# A minibinder against an exposed tryptophan

Let's begin with a tryptophan. It sat on a strand of our target, the sigma 54 modulation protein / S30EA ribosomal protein from Nitrobacteraceae, and a 69-residue helical minibinder gathered its hydrophobic side chains around it. Every structure and binding effect I describe was computed, not measured.

Here is the target: MQIAPEITFEGSESSDAARSQILSEIERLETHHHRITGCRVKVIAPSHKHRHGVGFQVHIWLTMPPHENIVVNQSGTNDVRHEHAQVAIKDAFAALRRQVDSLAA

And here is the starting binder: MKKTTNELFMEIYEMFNAMMDREESLELVDEFAKESAKANEAGSRAELRRVLEKSHAEFVKRYEEWKAQ

Modelled complex:
Amino acid sequence: MQIAPEITFEGSESSDAARSQILSEIERLETHHHRITGCRVKVIAPSHKHRHGVGFQVHIWLTMPPHENIVVNQSGTNDVRHEHAQVAIKDAFAALRRQVDSLAA
Amino acid sequence: MKKTTNELFMEIYEMFNAMMDREESLELVDEFAKESAKANEAGSRAELRRVLEKSHAEFVKRYEEWKAQ
Repeated sequence: MQIAPEITFEGSESSDAARSQILSEIERLETHHHRITGCRVKVIAPSHKHRHGVGFQVHIWLTMPPHENIVVNQSGTNDVRHEHAQVAIKDAFAALRRQVDSLAA
Repeated sequence: MKKTTNELFMEIYEMFNAMMDREESLELVDEFAKESAKANEAGSRAELRRVLEKSHAEFVKRYEEWKAQ
């Protein structure tokens, strides 16, 4: 892995399984996109403080100079499968991948 | 001298990260992510720049209000 990603968990303790999943997703992304310089992932557990928080939220902030900076916000409001962190993480990286692939086309 | 698109993006990130547990900042990041995704999928650098400038201004306003509390 060429970058030092930042992975943060809010509203719960960090999960080794979720961290490993995120690192694996980043490594797959780097295999095809060598210009990535930073990847910052925040996983937010469901809580009553969030207006629509039935599931995990996942935010990804990707930097790929000079002009391809991408933010993904995977809300947990419209998909009950996001009660599982693994699904929320997978879907967030799928959305990220779609944007990265669009910029490469 | 104008800020680059990367500078705008990173400033938004840092303001969001500072305010992250506030509902107001979560609403702003949701709008930013939706608009920037549309710009990226359309391949429009001009639209992406516009979204970055708009969201940056909104985040600055919210961030200054948050600091004043």

That tryptophan was Trp61, covered by the binder's Phe9, Ile12, Tyr13, Phe16, Val29 and Phe32. Each mutant was compared with the best design up to that point, which I'll call the parent sequence.

## Mutant 1: L48K

Benchmarked against the parent sequence, the L48K mutant ranked far lower for predicted binding. Leu48, on the binder's third helix, had only grazed the target's His67, yet with lysine there, no reliable complex emerged. So faint a contact doesn't explain the drop. Leucine stayed.

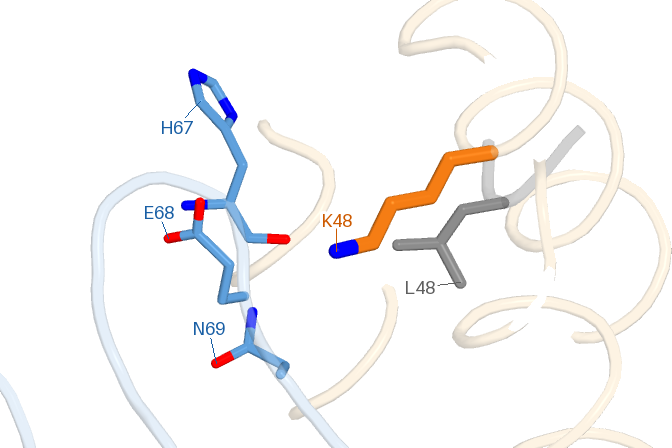
L48K laid onto the parent pose near target His67, Glu68 and Asn69, with the old side chain gray, the new one orange and target residues blue. These views use one predicted model apiece and draw its polar contacts as dashes; the text goes by what most predictions agree on, which may be fewer bonds.

## Mutant 2: L26F

With L26F in this binder, predicted binding went up. On the second helix, Leu26 had rested against the target's loop residue His50. Phenylalanine instead reached Ile44, Gln57 and His59 on the target's strands, where its broad ring probably found a better seat. Elsewhere, binder Phe9 picked up target Leu62, while binder Asn6 lost its hydrogen bond to target Asn69. L26F was carried forward.

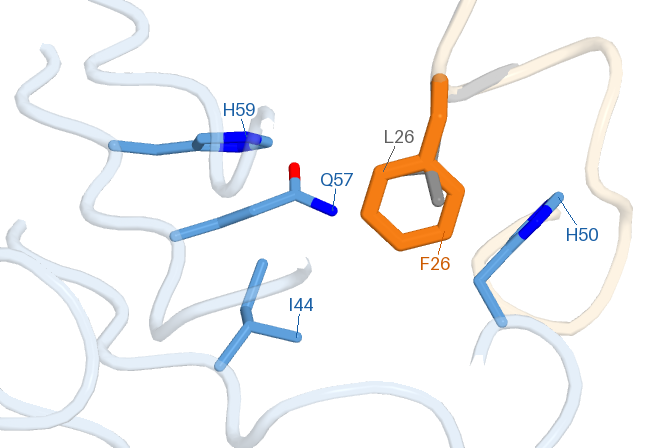
L26F with target Ile44, His50, Gln57 and His59.

## Mutant 3: N17S

In a word, the prediction for N17S was "better". Asparagine and serine both hydrogen-bonded from the first helix to the target's Lys42. The new contacts lay nearby: the backbone of binder Asp21 bonded to target His50, and binder Phe26 met target His48. Perhaps the shorter side chain let this end settle more snugly. N17S joined the parent sequence.

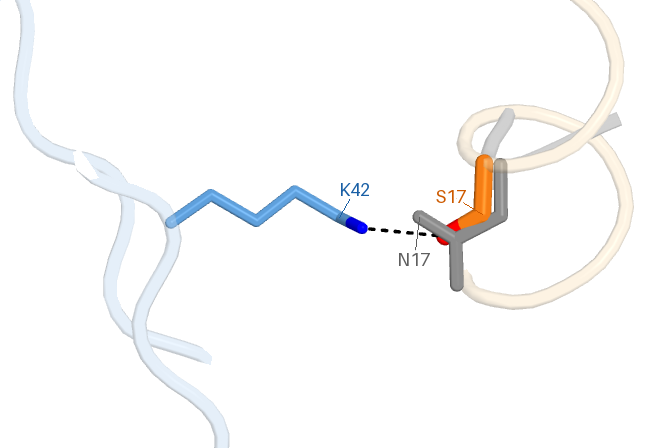
N17S with target Lys42.

## Mutant 4: V29F

V29F left the binder's modelled hold on the target about as it was. Val29, on the second helix, had touched only target Trp61, and phenylalanine added His59, Val71 and Asn73. But the binder's Tyr13, Phe16 and Ser17 all let go of target Lys42, so gains and losses may have cancelled. Valine was retained.

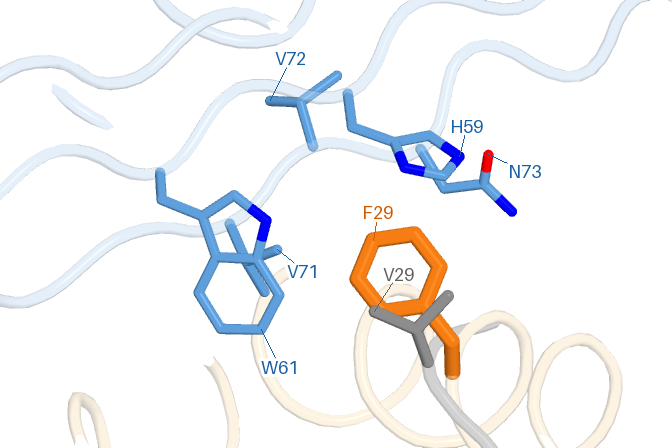
V29F with target His59, Trp61, Val71 and Asn73.

## Mutant 5: M20L

A quick look at M20L: it seemed to hurt predicted binding. From a binder loop, Met20 had lain across the target's Glu10, Lys42 and Ile44. Leucine found no lasting contact, and the bond from binder Asp21 to target His50 went too. Presumably the branched side chain lacked methionine's flexible reach. The replacement was dropped.

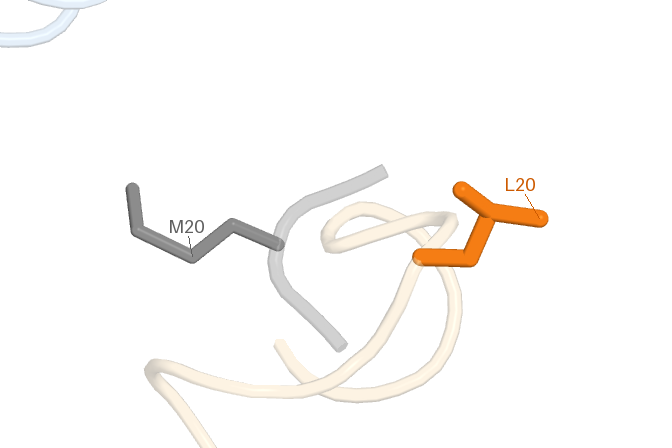
M20L, with the old binder laid onto the new pose.

## Mutant 6: L48K

In the L48K mutant, now built on L26F/N17S, the computed interaction was strengthened. Where leucine had merely brushed the target's His67 and Asn69, lysine hydrogen-bonded to both the backbone and the side chain of Asn69. The binder's first helix joined in: Thr5 bonded to the backbone of target His67, while Asn6 leaned on His67 and regained Asn69.

Lysine's long, amine-tipped side chain plausibly suited this polar edge. Notice, though, that the same replacement had fared far worse in the starting binder. The background mattered, although the contacts don't tell us why. This time L48K was kept.

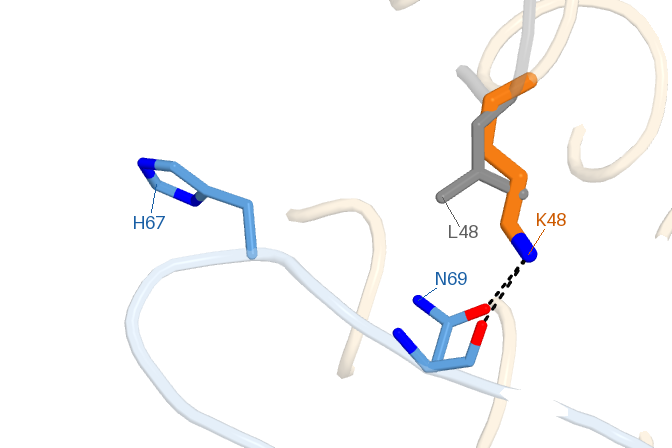
L48K with target His67 and Asn69.

## Mutant 7: F9Y

Set against the parent sequence, F9Y ranked lower for predicted binding. Phe9, on the first helix, had nestled among the target's Trp61, Thr63, Asn69, Ile70 and Val71. Tyrosine added hydrogen bonds to the backbone of target Leu62 and Ile70, and binder Lys48 gained a salt bridge to target Glu68. However, the ring lost Val71, and binder Thr5 and Asn6 lost their links to target His67 and Asn69. Accommodating the hydroxyl apparently cost more than it returned, and phenylalanine stayed.

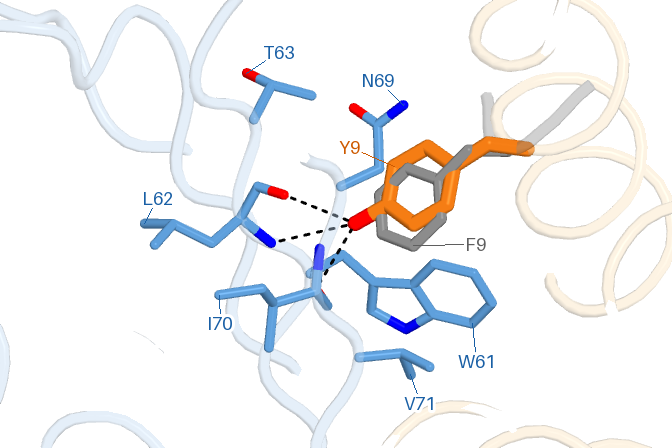
F9Y with target Trp61, Leu62, Ile70 and Val71.

## Mutant 8: T5L

When T5L was made, predicted binding essentially stayed put. On the first helix, threonine's hydrogen bond to the backbone of target His67 gave way to leucine packing against the same residue. That looked like an even trade, and the parent sequence kept threonine.

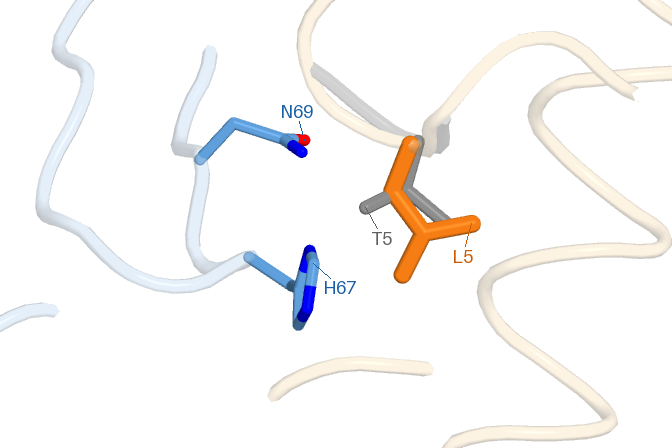
T5L with target His67 and Asn69.

## Mutant 9: M20Y

If I had to sum up the prediction for M20Y, it would be "far worse". Methionine had fitted against target Glu10, Lys42 and Ile44, but the tyrosine mutant could not be placed with confidence and was set aside. Taken with leucine, this suggested that the binder's loop needed a slender, flexible side chain.

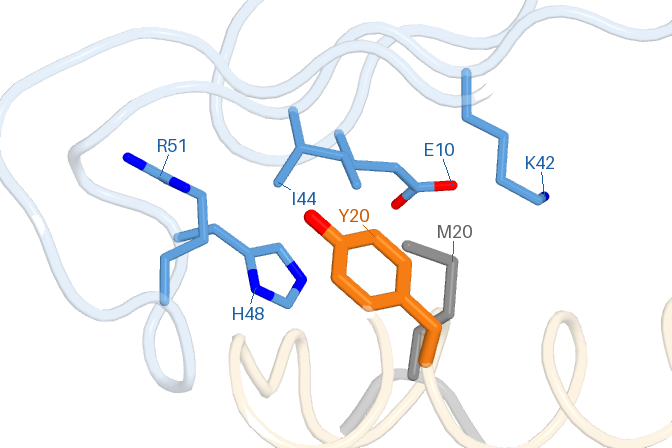
M20Y laid onto the parent pose near target Glu10, Lys42 and Ile44.

## Mutant 10: N6Y

N6Y left the predicted grip far looser. Asn6, on the first helix, had touched target His67 and hydrogen-bonded to Asn69. Tyrosine gave no trustworthy arrangement to inspect, so I can only infer that its ring was too bulky to do the small amide's job. Asparagine remained.

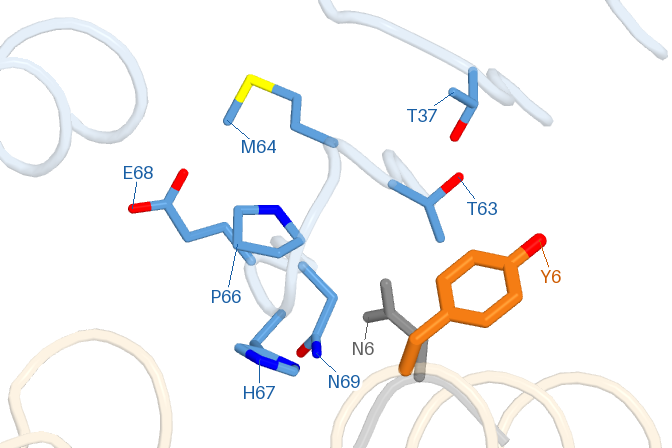
N6Y laid onto the parent pose near target Pro66, His67 and Asn69.

## Mutant 11: V29N

Briefly, V29N seemed to hurt computed binding badly. Binder Val29 had helped cover target Trp61, and with asparagine the binder's placement became uncertain. A polar amide probably paid heavily for shedding water beside that ring. The replacement was not kept.

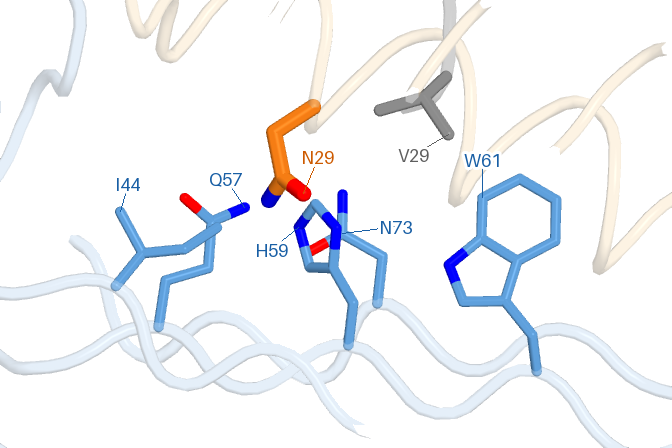
V29N laid onto the parent pose near target His59, Trp61 and Asn73.

## Mutant 12: F32Q

In the F32Q mutant, the modelled interaction was greatly weakened. From the second helix, Phe32 had spanned the target's Trp61 and Val71. Glutamine yielded no convincing complex, likely because a flexible polar chain could not replace that flat hydrophobic cover. Phenylalanine was retained.

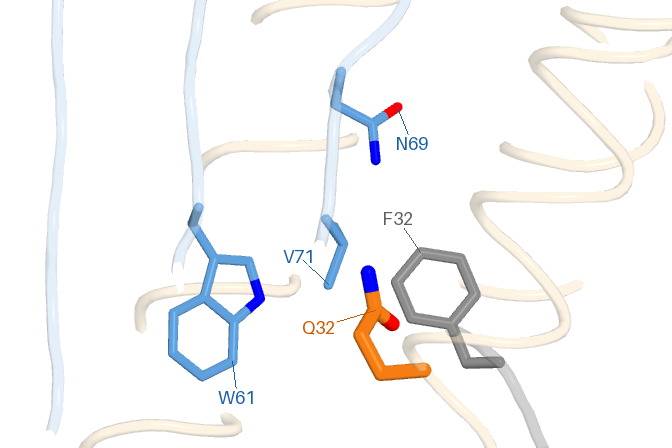
F32Q with target Trp61, Asn69 and Val71.

## Mutant 13: V29H

Compared with the parent sequence, V29H ranked far lower for predicted binding. Valine's contact with target Trp61 gave way to a complex too uncertain to read. Since the larger phenylalanine had been tolerated and asparagine had not, polarity was a likelier culprit than size. Valine stayed.

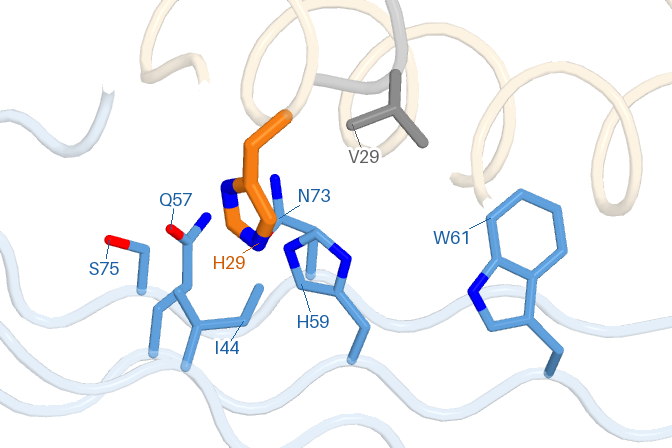
V29H laid onto the parent pose near target His59, Trp61 and Asn73.

## Mutant 14: F9W

With F9W in the binder, expected binding went sharply down. Phenylalanine had filled the niche beside target Trp61, Thr63 and Val71, whereas tryptophan produced no dependable binding mode. Its double ring may simply have been too large, and it was not carried forward.

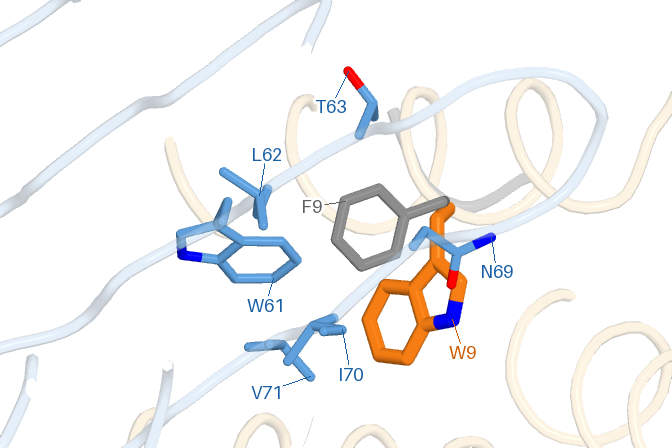
F9W laid onto the parent pose near target Trp61, Thr63 and Val71.

## Mutant 15: F9I

My short summary of the prediction for F9I would be "much worse". Isoleucine still touched target Trp61, Asn69 and Val71, but no longer reached Thr63 or Ile70. As with tyrosine, binder Thr5 and Asn6 lost their contacts while Lys48 gained a salt bridge to target Glu68. Hydrophobicity without the matching shape seemed insufficient, and phenylalanine remained.

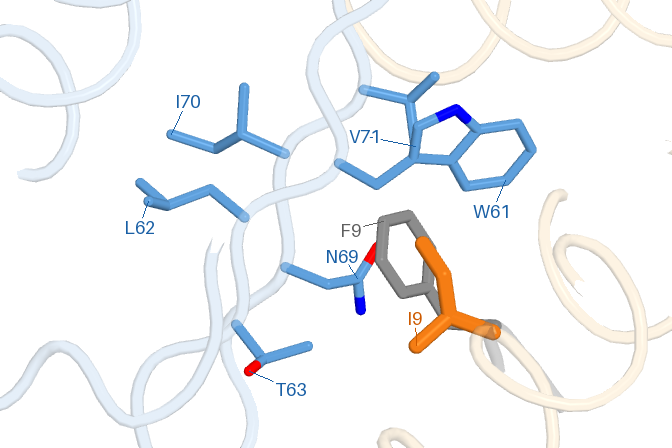
F9I with target Trp61, Thr63, Asn69, Ile70 and Val71.

## Mutant 16: A33V

A33V left the computed hold roughly unchanged. Ala33, on the second helix, had touched target Val71, and valine extended that to Val72 and Asn73. There was apparently room for it, but the extra contact brought no clear benefit. Alanine stayed.

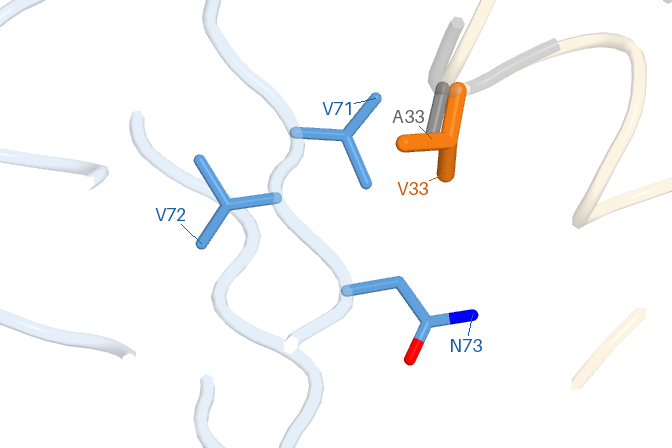
A33V with target Val71, Val72 and Asn73.

## What this target wants from a binder

The best design overall was N17S/L26F/L48K, with a confidently modelled interface and far better predicted binding than the start.

Here is its sequence: MKKTTNELFMEIYEMFSAMMDREESFELVDEFAKESAKANEAGSRAEKRRVLEKSHAEFVKRYEEWKAQ

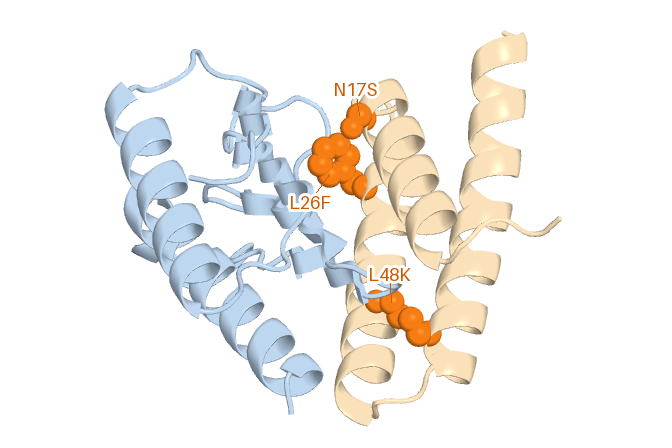
The whole final complex, target pale blue and binder pale orange, with the N17S/L26F/L48K side chains as orange spheres.

So what should you take home? The predictions favored a hydrophobic cover over the target's Trp61 and Val71. On the binder, that meant phenylalanine at positions 9 and 32 and a nonpolar side chain at 29. Toward the target's Lys42 and Ile44, they favored a small hydrogen-bonding serine at binder position 17, a flexible methionine at 20 and an aromatic ring at 26. At the target's His67 and Asn69, they favored polar partners: binder Asn6 and, once Phe26 and Ser17 were present, Lys48. Binder positions 5 and 33 allowed some freedom.

The predictions argued against polar side chains at binder positions 29 and 32, bulky rings at 6 and 20, leucine at 20, and every reshaping of Phe9 that was tried. And since added contacts sometimes came with losses elsewhere, they favored judging each replacement across the whole interface.